User: The target is a DUF2591 domain-containing protein.

Target sequence: MNVADLEGPLLDYWVARAAQLPKPRVDDGFCWIEEPACDGDPAGALEAAFAPSTDWTHGGPFIERALICIGYSDAHAWGAGPTGEAPQFRAYGATPLVAAMRFYVANRFGSEVPDEDQPAAD

Starting binder: QSLADRVRRQLRAQGVEVPDRQFARLIRSLRRHIAKRGATDTSKLTLVVRVADVDGDDDDGDYYRITAYAYLPSGALVVFRFYVPRPPAQ

Predicted starting complex, target first:
Amino acid sequence: MNVADLEGPLLDYWVARAAQLPKPRVDDGFCWIEEPACDGDPAGALEAAFAPSTDWTHGGPFIERALICIGYSDAHAWGAGPTGEAPQFRAYGATPLVAAMRFYVANRFGSEVPDEDQPAAD
Amino acid sequence: QSLADRVRRQLRAQGVEVPDRQFARLIRSLRRHIAKRGATDTSKLTLVVRVADVDGDDDDGDYYRITAYAYLPSGALVVFRFYVPRPPAQ
Repeated sequence: MNVADLEGPLLDYWVARAAQLPKPRVDDGFCWIEEPACDGDPAGALEAAFAPSTDWTHGGPFIERALICIGYSDAHAWGAGPTGEAPQFRAYGATPLVAAMRFYVANRFGSEVPDEDQPAAD
Repeated sequence: QSLADRVRRQLRAQGVEVPDRQFARLIRSLRRHIAKRGATDTSKLTLVVRVADVDGDDDDGDYYRITAYAYLPSGALVVFRFYVPRPPAQ
């Protein structure tokens, strides 16, 4: 599957894979990640929706840490790429977060990822 | 009415009783996720709690999967899942 075609929970899933977050999986219209165990809770008892491609509180830290350059074009598309590069944009999307997260994934895995939806690790 | 009372009421409406210790963990986590979005007054959020049955493998027991959707006045959505053991059918 081309990274340029990733969207929604599947894009969020590959961001989680690129960031090595615990046990990402797509289910029920969301990407889920496992919460850390606390107070002696068993592992896997808690999971939260992870939506970096649509939620700035999730996606913003990735943009900041990876130093992702984002800009808007006259074609009503957002571009994302490395800072100081020419050409600057290597991924595109309808929103800044989608463009930035596609760049984040492509920077880790290249232009393609496996086509399959990922089952939960258990 | 408190966030905890609202969650427990919706669970009971779906035939689910969560033991107090596990329920406190659920509520603590849910409050933490809501607070991360800047919402300290939970009386104004819309809360939807749904329950699904999850069958375990041969080595695992069965669970209720509890999904909480918290719709904040800002338009933000917090979605959270919590798994609790499900007793055998009665």

Model: All structures and changes in binding described here are predictions, not measurements.

User: Binder H33 hydrogen-bonds to target E35, and F82 rests on target L46. Binder R81 forms salt bridges with target D27, D28 and E47, packs against W32, pairs with E47's backbone and lies near positively charged R25. Is H33->Y/R81->L/F82->G enhancing, neutral or detrimental?

Model: Strongly detrimental, by prediction. No reliable bound arrangement emerges, so the cause cannot be traced to one substitution. The starting binder remains the template.

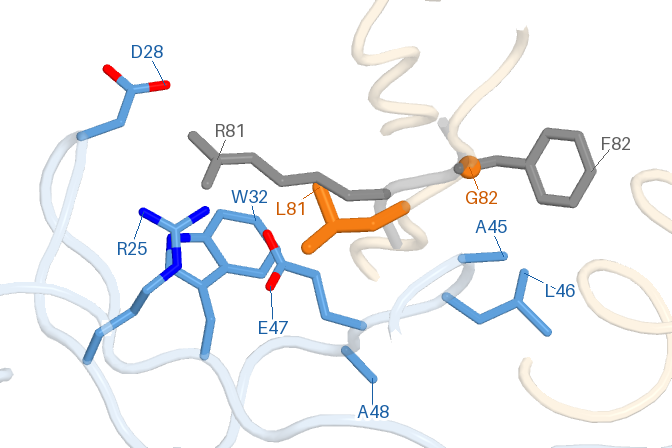
R81->L/F82->G overlaid on the template's pose, with old side chains gray, new ones orange and target residues, including W32, L46 and E47, blue. In every panel, a dashed line is a polar contact in that particular model; the text counts only contacts that most of the models share.

User: In strand 3, binder V79 contacts target F30, W32 and A49, while F80 touches target L46. I'm worried V79->W/F80->Y/R81->L might wreck binding. Should I be?

Model: Yes, predicted binding is far worse, and the mutant cannot be placed with confidence. Tryptophan may crowd valine's site, but its effect is not isolated.

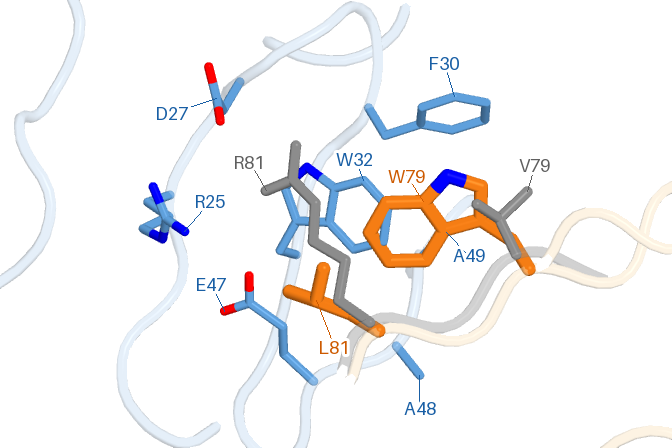
V79->W/R81->L overlaid on the template's pose, near target F30, W32, E47 and A49.

User: Is H33->R, replacing the helix 2 histidine bonded to target E35, better, worse or the same?

Model: About the same in predicted binding, so the template stays. Arginine makes a salt bridge with target E35, apparently trading one polar contact for a comparable one.

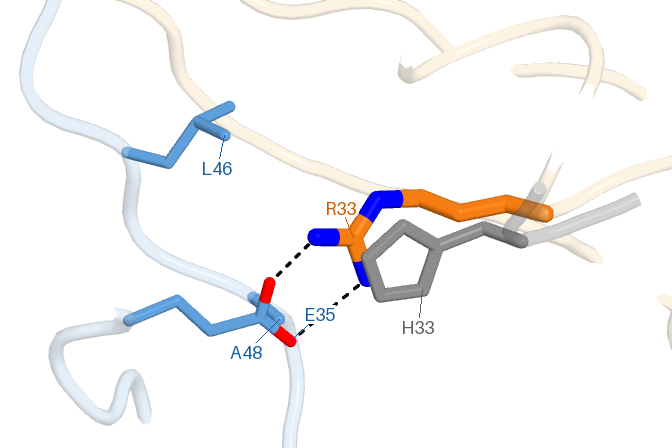
H33->R beside target E35, L46 and A48.

User: How would you classify R81->Y alone, replacing the arginine that reaches target D27, D28, W32 and E47?

Model: Highly detrimental to modelled binding, with no dependable complex. A rigid aromatic ring may fit this charged patch poorly.

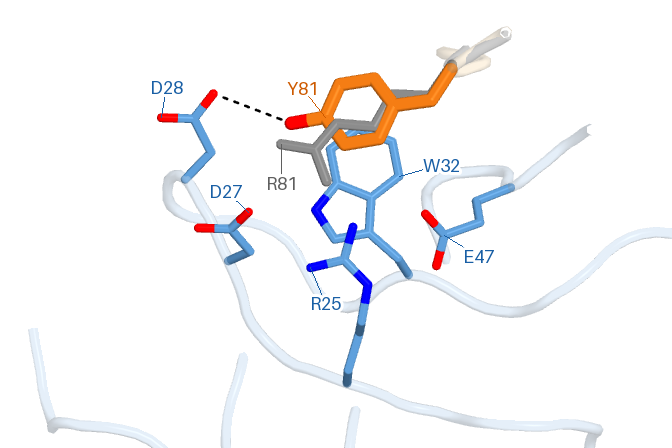
R81->Y among target R25, D27, D28, W32 and E47.

User: H33->A/R81->S/F82->V shortens side chains facing target E35, E47 and L46, respectively. Should I worry?

Model: Yes, binding is predicted to worsen greatly. The mutant has no convincing placement, perhaps because too much contact surface goes at once.

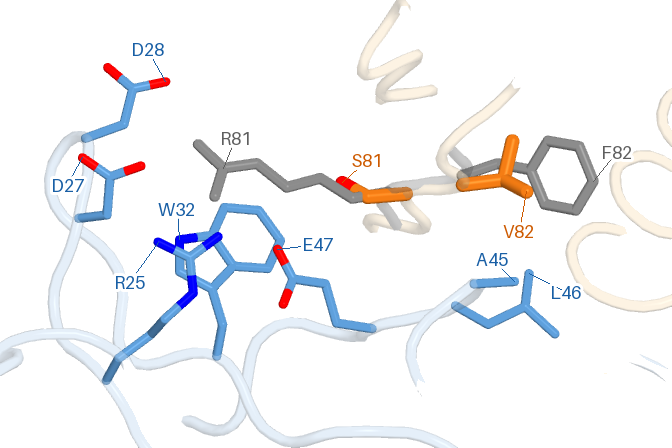
R81->S/F82->V overlaid on the template's pose, near target W32, L46 and E47.

User: R81->Q removes the charge paired with target D27, D28 and E47. Is it better, worse or the same as the template?

Model: Better, by prediction, and it becomes the template. Glutamine loses the salt bridges but keeps the packing on target W32 and the backbone bond to E47, so the charge appears dispensable. Elsewhere, binder Q22 and R25 gain contacts while R28 and Y83 lose some, leaving the source of the gain unclear.

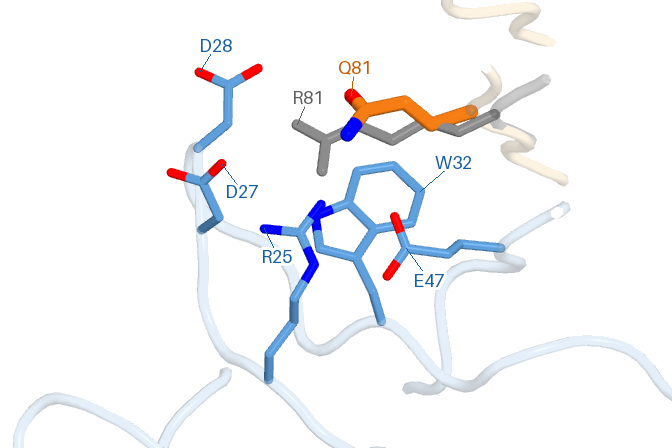
R81->Q beside target D27, D28, W32 and E47.

User: Binder K36 grazes target T57, F80 now contacts target E35, L46 and A48, and Q81 lies against target W32. How does K36->A/F80->L/Q81->R classify?

Model: Enhancing for predicted affinity, and all three substitutions carry forward. Binder A36 still grazes target T57, L80 sits on target A48, and R81 regains salt bridges to target D27 and E47. Binder Y83 recovers hydrogen bonds to target R25 and A45. Strand 3 may be better seated, though no single substitution can take the credit.

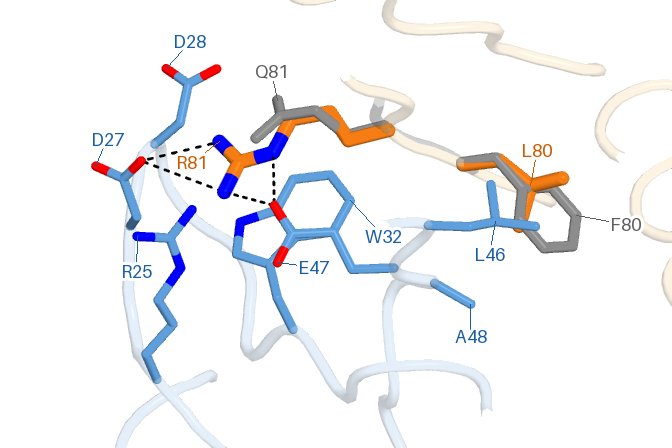
F80->L/Q81->R near target D27, W32, E47 and A48.

User: Binder H33 bonds to target E35. In strand 2, Y69 skims target D28 and F30, and Y71 has no lasting contact. Could H33->L/Y69->P/Y71->W wreck binding?

Model: Yes, a large loss is predicted. Leucine gives up the hydrogen bond, and neither new strand residue holds onto the target. Proline may also distort the binder's sheet, since it lacks a backbone amide hydrogen.

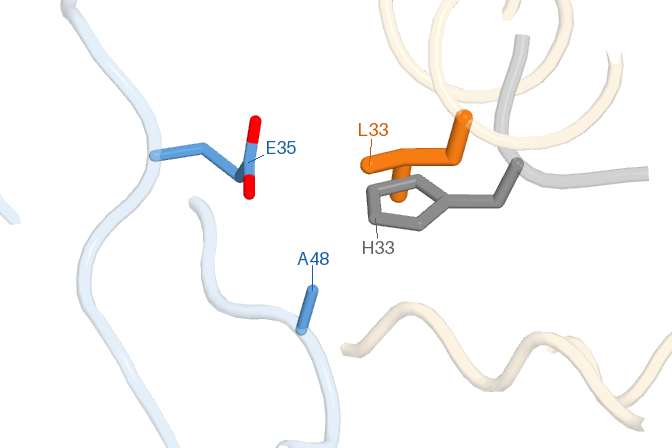
H33->L beside target E35 and A48.

User: Binder R32 forms a salt bridge with target E35, and L80 rests on target A48. Is R32->L/L80->G better, worse or the same?

Model: Worse, as modelled. Binder L32 makes no persistent contact, and G80 only brushes the target. Lost charge pairing, lost packing and a more flexible strand could each contribute.

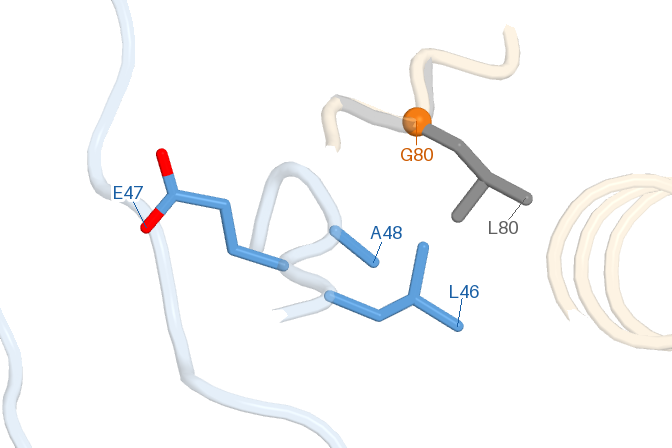
L80->G near target L46, E47 and A48.

User: Binder S29, in helix 2, hydrogen-bonds to target E35. Is S29->K enhancing, neutral or detrimental?

Model: Detrimental to computed affinity. Lysine reaches target C38, L46 and the backbone of P36, but binder R21, Q22 and R25 each lose a contact with the target loop spanning E35 to P42. The longer side chain probably disturbs how helix and loop meet.

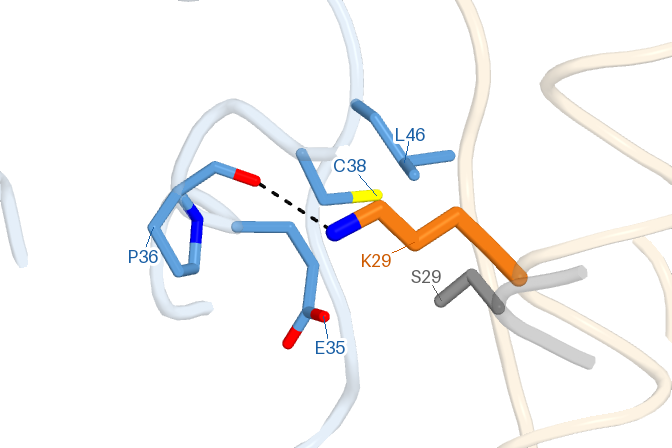
S29->K among target E35, P36, C38 and L46.

User: S29->Y/H33->L replaces two hydrogen-bond partners of target E35. Should I be concerned?

Model: Yes, binding is expected to weaken. Binder Y29 engages target C38, D41 and L46, and L33 settles on target A48, but the same loop contacts disappear as with lysine. This suggests position 29 favors a small residue, although H33->L may share the blame.

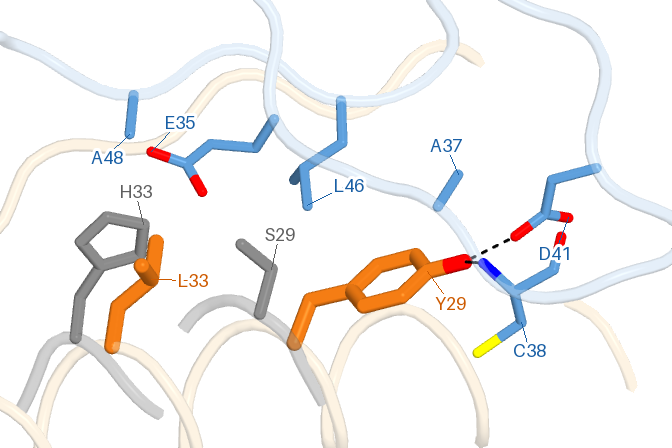
S29->Y/H33->L near target E35, C38, D41, L46 and A48.

User: Binder R21 bonds to target G40's backbone, and A36 skims target T57. Binder R37 forms a salt bridge with target D55, leans on T57 and hydrogen-bonds to H58. How does R21->G/A36->Y/R37->L compare with the template?

Model: Worse, in the prediction. Binder G21 and Y36 make only glancing contact, while L37 keeps just the packing on target T57. The missing polar bonds are a plausible cause.

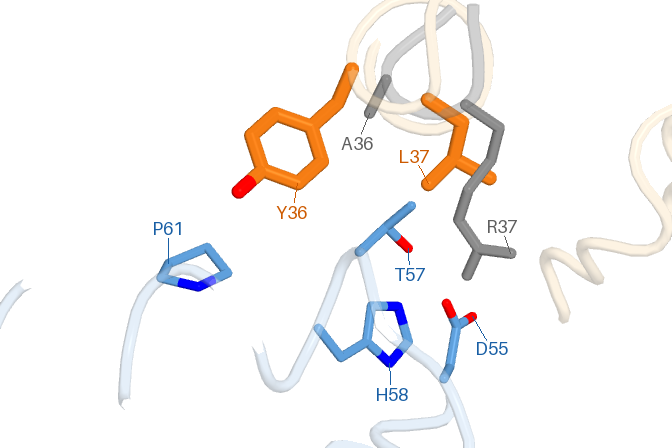
A36->Y/R37->L beside target D55, T57, H58 and P61.

User: Binder R37 meets target D55, T57 and H58, while F82 covers target A45 and L46. How would you classify R37->H/F82->L?

Model: Enhancing for modelled affinity, and this mutant becomes the template. Binder H37 hydrogen-bonds to target D55 and packs against both D55 and T57. Binder L82 keeps target L46, and Y69 regains target F30. The more compact side chains may fit more comfortably, but their contributions cannot be separated.

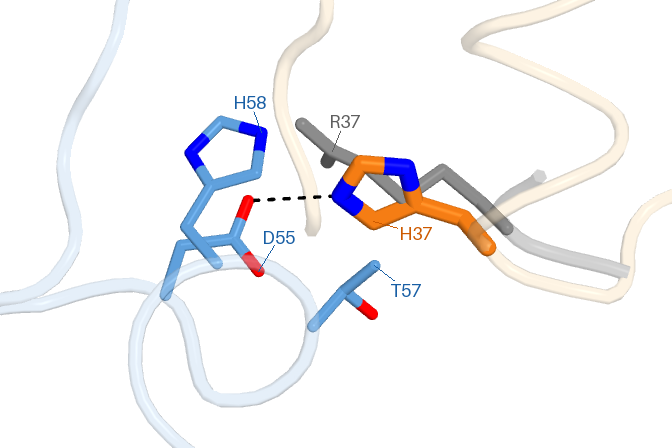
R37->H beside target D55, T57 and H58.

User: Binder A36 hardly reaches target T57. Should I worry about A36->T?

Model: No, predicted binding is about unchanged, and the template keeps alanine. Threonine touches just as lightly, suggesting a position on the rim of the interface.

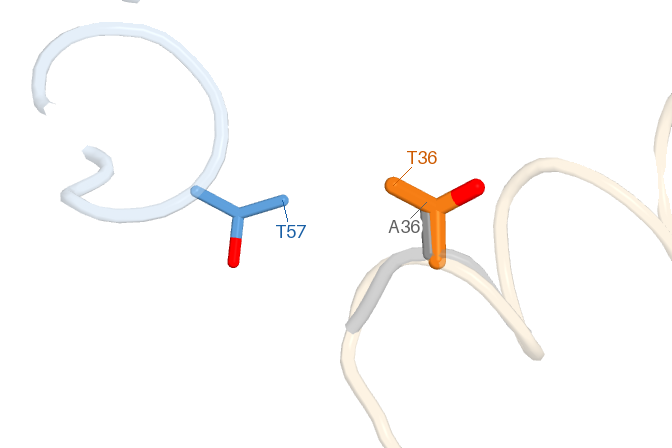
A36->T next to target T57.

User: Binder R21 now bonds to target D39's backbone and forms a salt bridge with D41, while H37 contacts target D55 and T57. Is R21->Y/H37->L better, worse or the same?

Model: Worse for computed binding. Binder Y21 rests on target P42 and L37 on target T57. That packing seems a poor replacement for polar bonds to acidic loops.

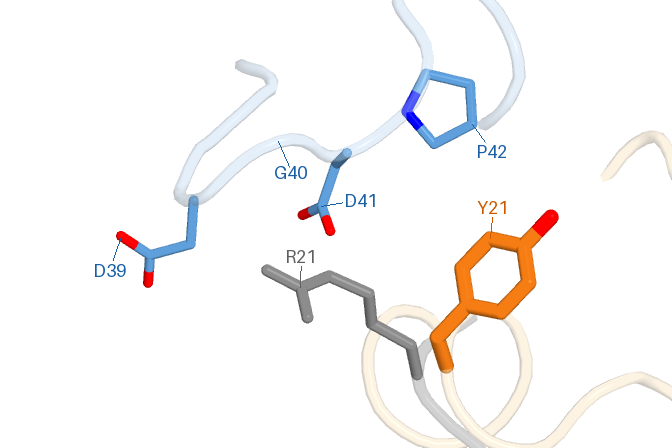
R21->Y near target D39, G40, D41 and P42.

User: Binder H37 bonds to target D55, and R81 pairs with target D27 and E47. Is H37->R/R81->V enhancing, neutral or detrimental?

Model: Detrimental, by prediction. Binder R37 forms a salt bridge with target D55. Valine keeps the packing and backbone pairing but loses the salt bridges, and binder Y83 lets go of target E47. Given glutamine's result, position 81 may prefer a long, flexible polar side chain, though reversing R37->H could also matter.

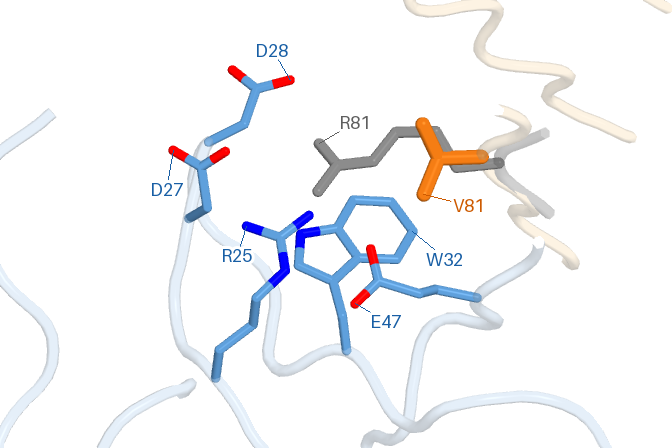
R81->V among target R25, D27, D28, W32 and E47.

User: Binder R9, in helix 1, has no stable contact, A36 grazes target T57, and H37 bonds to target D55. Might R9->D/A36->E/H37->E wreck binding?

Model: No, predicted binding is about the same, and the template stays. Binder D9 and E36 contact little or nothing. Binder E37 sits near the like charge of target D55 but hydrogen-bonds to T57, which may offset the repulsion.

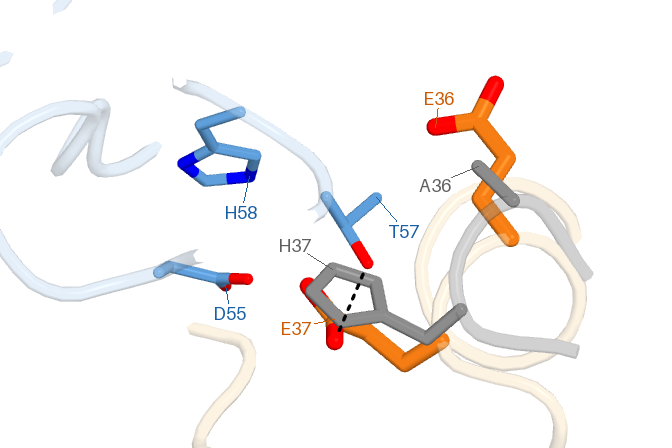
A36->E/H37->E beside target D55, T57 and H58.

User: Which design ranks best overall?

Model: The one carrying K36->A/R37->H/F80->L/F82->L, with arginine back at position 81. It is predicted to bind far better than the start, and its interface is modelled confidently.

Final binder: QSLADRVRRQLRAQGVEVPDRQFARLIRSLRRHIAAHGATDTSKLTLVVRVADVDGDDDDGDYYRITAYAYLPSGALVVLRLYVPRPPAQ

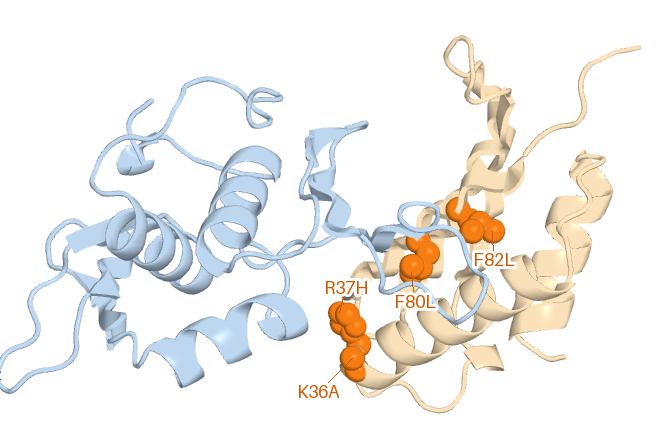
The whole final complex, with the target pale blue, the binder pale orange and side chains that differ from the start as orange spheres.

User: What does this target want from a binder?

Model: The predictions favor a strand that pairs with the backbone of target A45, E47 and A49 through binder Y83, R81 and V79. Medium-sized hydrophobic residues suit binder positions 79, 80 and 82, covering target F30, W32, L46 and A48, with binder Y69 and L77 also against target F30. Position 81 does best with arginine or glutamine.

They also favor a polar helix facing the acidic loops. Binder R21 and R25 pair with target D41, while a small S29, together with R32 and H33, holds target E35. Position 37 appears to want a hydrogen-bonding partner for target D55 or T57, with no need for positive charge, and position 36 is tolerant.

The clearest things to avoid are tyrosine at 81 and lysine at 29. Mutants with several substitutions also argue, less directly, against other bulky residues at 29, glycine or proline in the strands, and leucine in place of the polar contacts.